# Fitting a nanobody to a helical face of a DUF982 protein

How do you cover a patch of exposed leucines when histidines and glutamates surround it? A binder has to bury the greasy side chains while leaving their polar neighbours either water or a hydrogen-bond partner. That is the problem posed by a mostly helical site on our target, a DUF982 domain-containing protein from Rhizobium.

Target sequence: MRIYAVRCDCFVSFTEEASDMDTRWRNVVLIACKRTASMQAIATTQQALHCLLTHWPIAEGAAYMRALQICEGVEAKRALADEAEAAFRDACDEAHITYDVVMPSGVVGA

Starting nanobody: QVQLQESGGGLVQAGGSLRLSCTTSGLTSSIVILSWFRQAPGEEREFVGAIDLLGDDTDYADSVKGRFTISRDNAKNTFYLQMNSLKTEDTAVYYCAALVERSGRSNSYSLYWGQGTQVTVSS

The two are predicted to dock like this:
């Protein structure tokens, strides 16, 4: 089984402000970055969009297109961030990308 | 606010060439990725290629690699898809999509789609 890695300029902070919480996911999805063989943390719908549009391993697939559509829907308030997280994991499964799901340790807001 | 308009579609013989344009307007912030997708009747939309403006890099689907080229005209806010050695399998509606940085928040993006332009490749 091959681990696919994606590199981008996105980042995740467990202590960042809560101003974008409508798009922040409940969990962090860690995927291998193809360019650097390092792990990439995906915790927002915007980060997922960037990964889906940069060097994604496959060009077609129902889960891939569904992930793009749901992520767009979160921006338009037609879908929930939890739905985008799930759709992104389905796209990873379809593309044979190995990932881990972790809970953030920090408290958001308050 | 952001609007994308594709043009340049039409009927072309197999083996021929066609250049599509994606003209952007209403931008108040930077495009980070410009992508091309296509959709044949009865099929899911599929990725064709992208230009990553942050990484200064391009990517193409295996089915078009070596035949299609994405380019940008900085002076006109226009992106192109040059399609060479066209095949009947390339028949589809072609869409451009732009990932644009949202104003006011770094690392926050919005995805916009154009309306599409029809490309028909006859044998």
């Amino acid at each position: 089984m091959r681990i696919y890695a994606v590199r981008c300029d996105c980042f995740v902070s467990f202590t960042e402000e809560a101003s974008d919480m409508d798009t922040r996911w409940r969990n962090v999805v860690l995927i291998a970055c193809k360019r650097t063989a390092s792990m990439q943390a995906i915790a927002t719908t915007q980060q997922a969009l960037h990964c889906l549009l940069t060097h994604w391993p496959i060009a077609e697939g129902a889960a891939y297109m569904r992930a793009l559509q749901i992520c767009e829907g979160v921006e338009a308030k037609r879908a929930l961030a939890d739905e985008a997280e799930a759709a992104f994991r389905d796209a990873c499964d379809e593309a044979h990308i190995t990932y881990d799901v972790v809970m953030p340790s920090g408290v958001v807001g308050a | 606010q952001v609007q994308l308009q594709e043009s340049g579609g039409g009927l072309v013989q197999a083996g021929g060439s066609l250049r599509l344009s994606c003209t952007t307007s209403g931008l108040t912030s930077s495009i980070v990725i410009l992508s091309w997708f296509r959709q044949a009747p009865g099929e899911e939309r599929e990725f064709v290629g992208a230009i990553d403006l942050l990484g200064d890099d391009t990517d193409y689907a295996d089915s078009v690699k070596g035949r299609f080229t994405i380019s940008r005209d900085n002076a006109k806010n226009t992106f192109y898809l040059q399609m060479n050695s066209l095949k009947t399998e390339d028949t589809a509606v072609y869409y451009c999509a732009a990932l644009v940085e949202r104003s006011g928040r770094s690392n926050s993006y919005s995805l916009y789609w154009g309306q599409g332009t029809q490309v028909t490749v006859s044998s």

None of these binders has been made or tested, and all structures and binding effects are computed. Residues are numbered sequentially along each chain, not by an antibody scheme. Each round mutates the template, meaning the best design so far.

At the start, the binder's framework supplies much of the interface. Its Phe37 rests on target Leu53, Met65 and Leu68, its Phe47 pairs backbones with target Ala59, and its Trp113 hydrogen-bonds to target Glu72. The binder's three variable loops, CDR1 to CDR3, cover the target's stretch from Gln46 to His55 and reach its Glu75.

## CDR3 and the leucine patch

Round 1 compares D59N+R102Q+Y109K+L111F with the starting template, and predicted binding is better. Binder Leu111 only grazes the target, whereas Phe111 settles against target Leu49, Leu53 and Glu72, so the larger ring plausibly fills spare room. Binder Asn59 keeps the old contact with target His55, adds a hydrogen bond to its backbone and reaches target Thr54. Binder Lys109 lies against target Gln46 as the tyrosine does, and also bonds to it through its own backbone.

In exchange, binder Arg102's salt bridge to target Glu75 disappears, and binder Leu99 loses contact with target Leu53. No one mutation can take the credit, and all four carry forward.

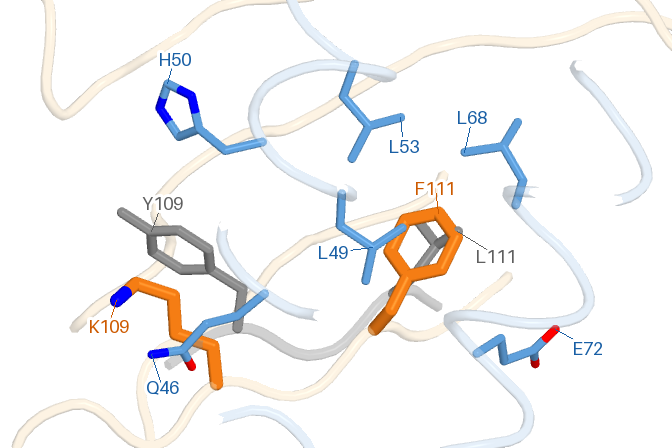
L111F and Y109K near target Gln46, Leu49, Leu53 and Glu72, with old side chains in gray, new ones in orange and target residues in blue. Throughout, dashed lines are the polar contacts of just the one model drawn; the text goes by what most predictions agree on, which may be fewer bonds.

## Facing target His50, Leu53 and Thr54

In round 2, I33T+L99T is predicted to be highly detrimental to binding. In the template, binder Ile33 covers target His50, Leu53 and Thr54, while binder Leu99 meets target Leu49 and His50. Two threonines probably bring hydroxyls where water is scarce. The variant has no reliable modelled position on the target, so here, as in any such case, the explanation is an inference from the template's contacts. The template stays.

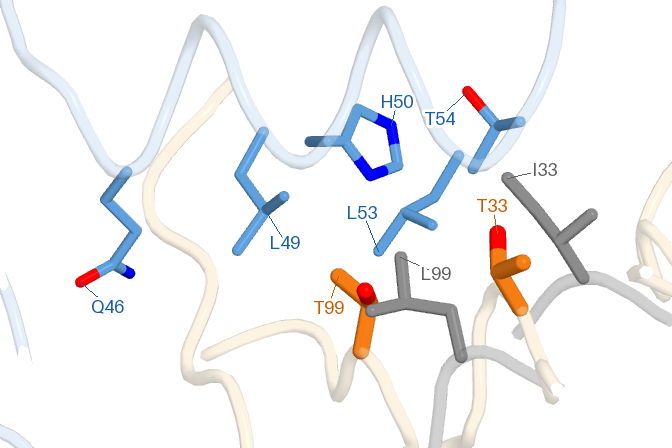
L99T and I33T beside target Leu49, His50, Leu53 and Thr54.

With I33Y+S110H in round 3, the modelled interface is likely far worse than the template's. No convincing complex emerges. Tyrosine may be too bulky and polar for binder Ile33's place on the helix, and histidine removes the Ser110 hydroxyl that bonds to target Glu75. Both are dropped.

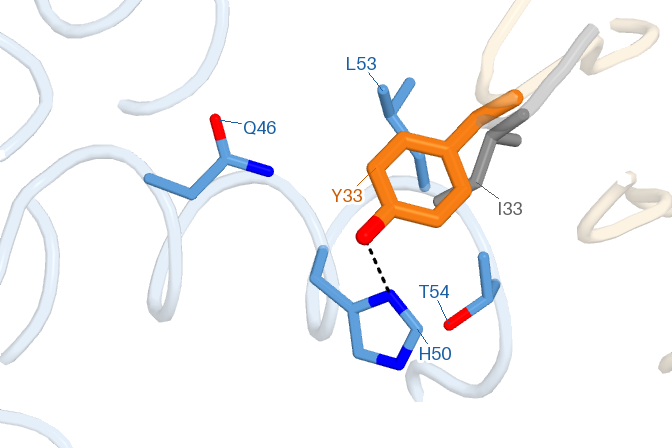
I33Y with target Gln46, His50, Leu53 and Thr54.

Round 4 sets I33Q+L99I+N107H+F111H against the template, and the prediction is far worse. Polar groups replace binder Ile33 and Phe111, both neighbours of target Leu53, which could explain why the variant cannot be placed with confidence. Reshaping binder Leu99 or disturbing Asn107's backbone bond to target Gln46 may also contribute. None is kept.

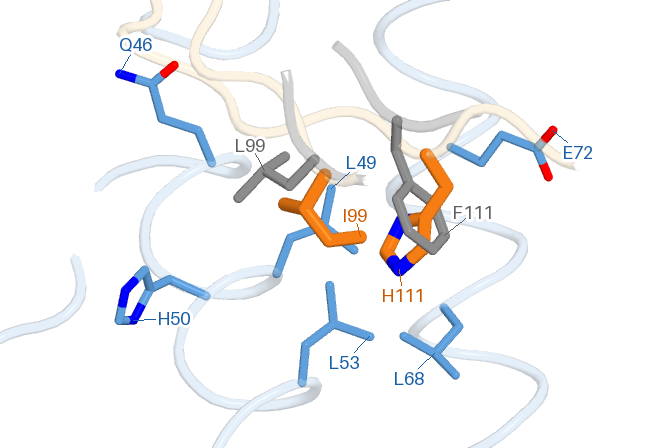
F111H and L99I laid onto the template's pose, near target Leu49, His50, Leu53 and Glu72.

Applied in round 5, I33P+N107S+K109F+F111L is expected to harm binding severely. The bound arrangement becomes uncertain. Proline removes a backbone NH at binder position 33, and leucine at 111 presumably gives up the ring's contact with the target leucines. The other two mutations alter residues that bond to target Gln46. The set is discarded.

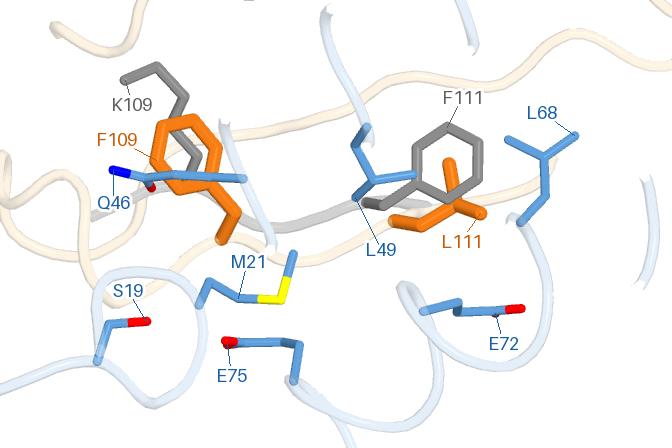
F111L and K109F overlaid on the template's pose, with target Gln46, Leu49, Glu72 and Glu75.

The interface computed for round 6, I33H+R105K, is likely much poorer than the template's. Binder Arg105 only brushes target Glu16 and Glu17, and lysine preserves its charge. Suspicion therefore falls on the polar ring replacing binder Ile33, though there is no dependable structure to confirm it. The template is unchanged.

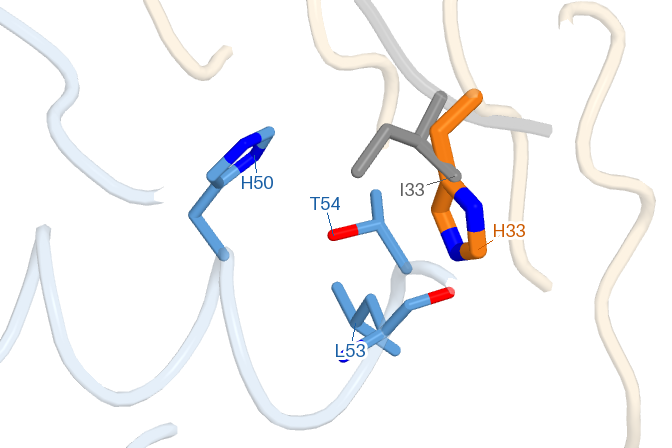
I33H next to target His50, Leu53 and Thr54.

## Around target Gln46 and the rim

Round 7 tries N59T+K109Y, and predicted binding is worse than the template's. Threonine may be too short to reproduce binder Asn59's bond to the backbone of target His55, while tyrosine restores the starting residue beside target Gln46. The variant's placement is unclear, and neither mutation is retained.

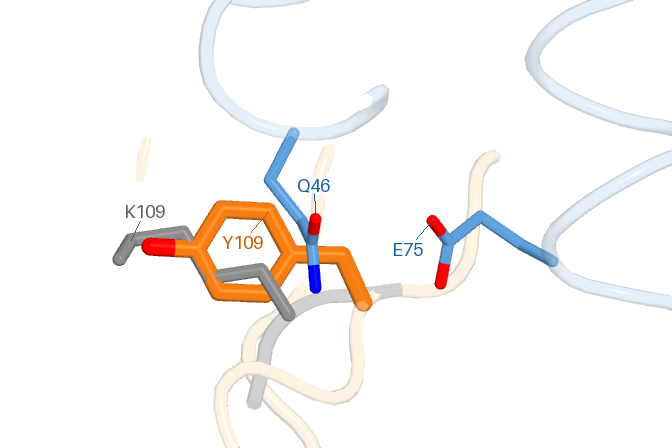
K109Y with target Gln46 and Glu75.

In round 8, K109F+F111Y is predicted to be very damaging to binding. Tyrosine adds just a hydroxyl to binder Phe111, but that group could be costly to bury near target Leu49 and Leu53. Losing binder Lys109 also removes a positive charge near an acidic surface. No trustworthy pose separates these possibilities, and the template stands.

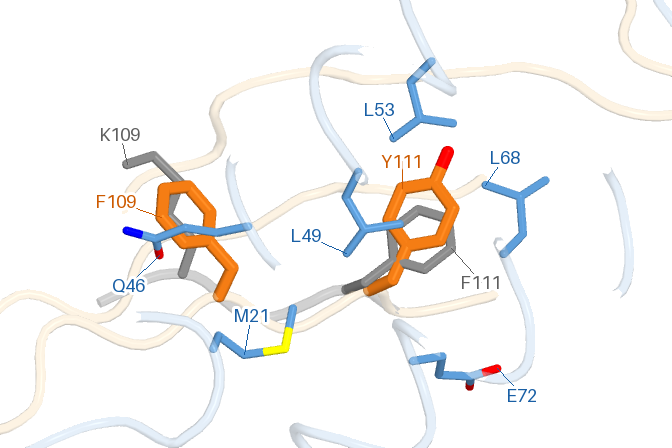
K109F and F111Y laid onto the template's pose, near target Gln46, Leu49, Leu53 and Glu72.

With G55V+G104L in round 9, the modelled interface is likely better than the template's. Neither binder glycine has a steady target contact. Afterwards Val55 still has none, and Leu104 merely skims target Glu17 and Ala18, so their own contacts do not explain the gain. Elsewhere, binder Asp52 acquires a hydrogen bond to target His50, and binder Leu99 regains target Leu53. Replacing flexible glycines may help the loops hold a useful shape. Both mutations join the template.

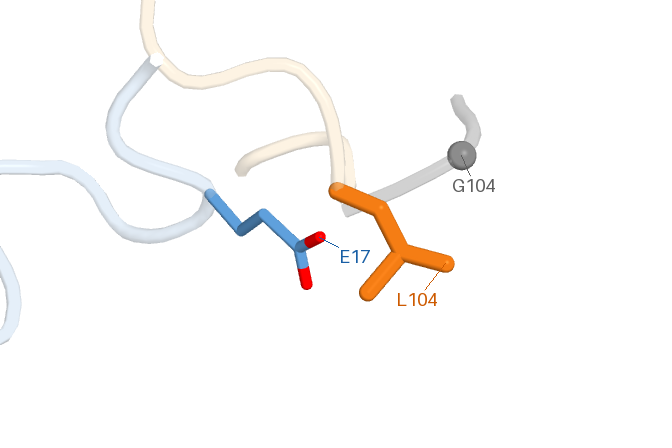
G104L near target Glu17.

## CDR2, CDR3 and the target histidines

Round 10 weighs D52T+L99V+E101I+S110P against the new template, and the prediction is far worse. The binder risks Asp52's bond to target His50, Leu99's reach to the target leucines, and Ser110's two bonds to target Glu75, since proline has neither a hydroxyl nor a backbone NH. Binder Glu101 has no steady contact to lose. The variant finds no clear fit and is set aside.

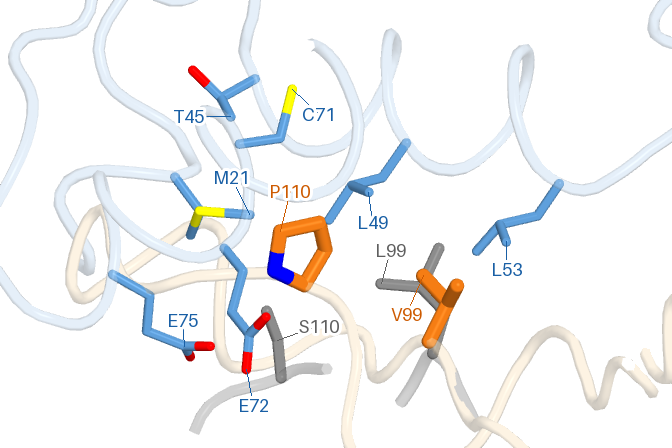
S110P and L99V overlaid on the template's pose, with target Leu49, Leu53, Glu72 and Glu75.

Applied in round 11, D52P+T58V+L99F+R105K is expected to weaken binding greatly. Proline cannot replace binder Asp52's hydrogen bond, and phenylalanine may crowd Leu99's space against target Leu49, His50 and Leu53. Binder Thr58 and Arg105 have little or no contact, making them less likely causes. The complex is unresolved, and nothing carries forward.

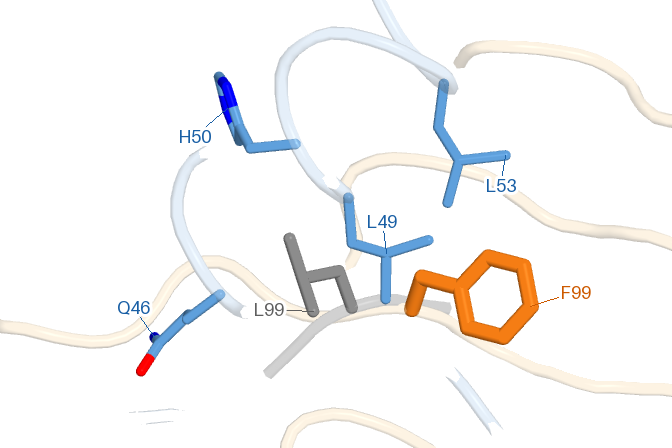
L99F among target Gln46, Leu49, His50 and Leu53.

For S35F+T58Q+N59F+Q102L in round 12, the computed interface is likely far inferior to the template's. Binder Ser35 and Thr58 lightly touch target Leu53 and His55 respectively, and larger residues may not fit. The binder also loses the amides of Asn59, bonded to target His55, and Gln102, which by now bonds to target Ser19. No credible pose results, and the template remains.

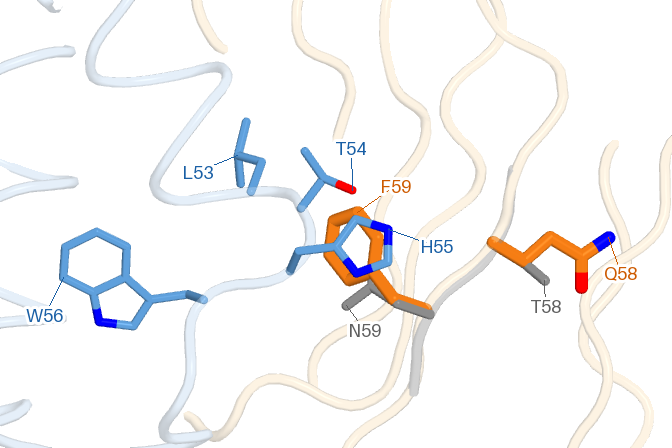
N59F and T58Q laid onto the template's pose, beside target Thr54, His55 and Trp56.

Round 13 introduces D52N+S108N, and predicted binding falls far below the template's. Binder Ser108 has only glancing contact with target Glu75. Asparagine keeps binder Asp52's size but removes its charge, which suggests that target His50 prefers a carboxylate partner. With two mutations and an uncertain pose, that remains a hypothesis. Both are dropped.

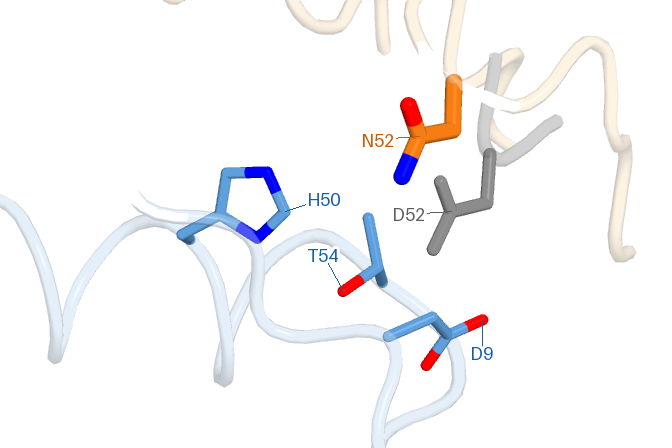
D52N with target Asp9, His50 and Thr54.

## Along the central helix

In round 14, L104Q+F111K is predicted to be strongly detrimental. Binder Leu104 is peripheral, but Phe111 sits on target Leu49 and Leu53. Burying a lysine there probably costs more than nearby target Glu72 can repay. The variant cannot be positioned reliably and is not kept.

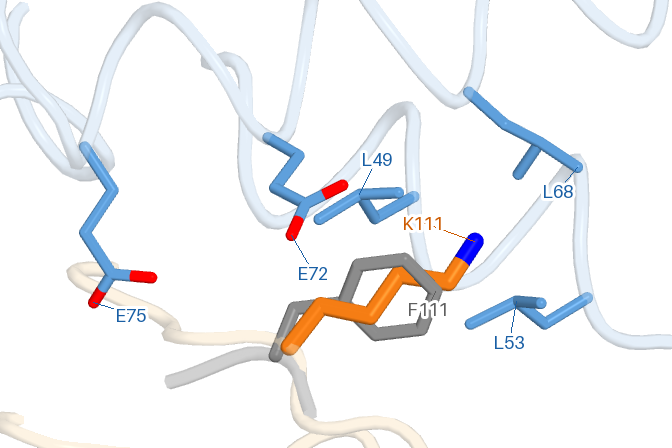
F111K overlaid on the template's pose, near target Leu49, Leu53, Leu68 and Glu72.

With V32I+I33A in round 15, the modelled interface is likely better than the template's. Binder Ile32 presses on target His50, which valine only grazes, while Ala33 gives up most of isoleucine's contact with the helix. Around them, binder Ser35 gains a hydrogen bond to the backbone of target Leu53, binder Ala50 meets target Thr54, and binder Asp52 lies against target His50.

Binder Asp57 and Asn59 lose their bonds to target His55, and Asn59 its packing against target Thr54. A small nonpolar residue at 33 may let its neighbours approach the helix, though its effect cannot be separated from that of Ile32. Both enter the template.

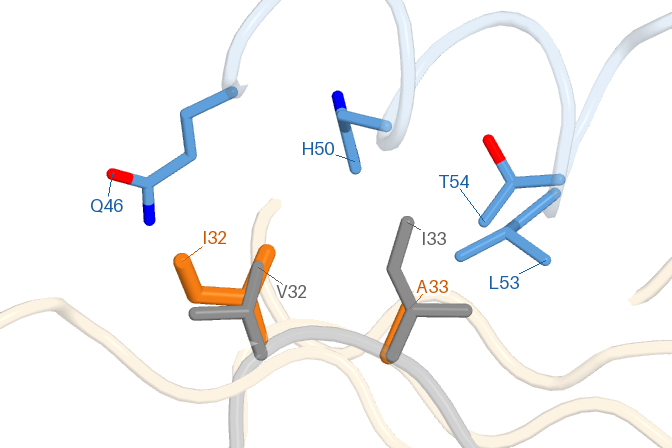
I33A and V32I with target Gln46, His50, Leu53 and Thr54.

Round 16 compares D52Y+D57N with this template, and the prediction is far worse. Binder Asp57 now hardly reaches target His55, whereas Asp52 nestles among target His50, Thr54 and His55 and bonds to the first. A large neutral ring probably disrupts both fit and pairing. No well-defined complex appears, and the pair is rejected.

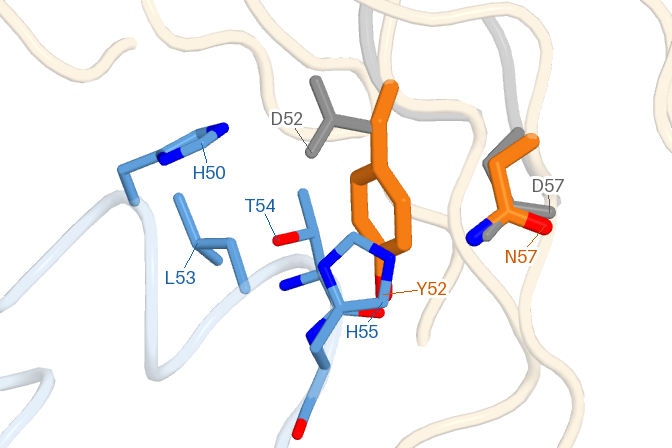
D52Y and D57N laid onto the template's pose, beside target His50, Thr54 and His55.

## The whole interface

The best design is the template from round 15, carrying V32I+I33A+G55V+D59N+R102Q+G104L+Y109K+L111F. It is predicted to bind far better than the start, with a confidently modelled interface.

Final nanobody: QVQLQESGGGLVQAGGSLRLSCTTSGLTSSIIALSWFRQAPGEEREFVGAIDLLVDDTNYADSVKGRFTISRDNAKNTFYLQMNSLKTEDTAVYYCAALVEQSLRSNSKSFYWGQGTQVTVSS

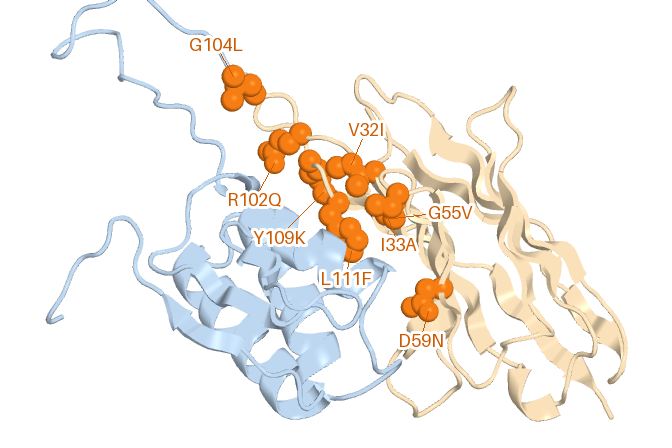
The final complex, with the target in pale blue, the binder in pale orange and side chains that differ from the start as orange spheres.

Because every round changes several residues, preferences at single positions are inferred. The predictions favor a hydrophobic centre, with binder Phe37, Leu99 and Phe111 together covering target Leu49, Leu53 and Leu68. Beside target His50, they favor the nonpolar binder pair Ile32 and Ala33, with a small Ser35 reaching the helix backbone. Framework Arg45, Phe47 and Trp113 also carry contacts, although no round varies them.

Around that centre, they favor specific polar partners: binder Asp52 for target His50, Ser110 for target Glu75, Gln102 for target Ser19, and Asn59, which ends up bonded to the backbone of target Thr54. Lysine appears preferable to an aromatic ring at binder position 109, and Val55 with Leu104 is favored over two glycines despite little direct contact.

The predictions argue against polar residues or proline at binder position 33, polar or charged groups at 111, and replacing Asp52, Leu99 or Ser110. In these models, the target is best served by close-fitting hydrocarbon over its leucines and hydrogen-bond partners for the histidine and glutamates beside them.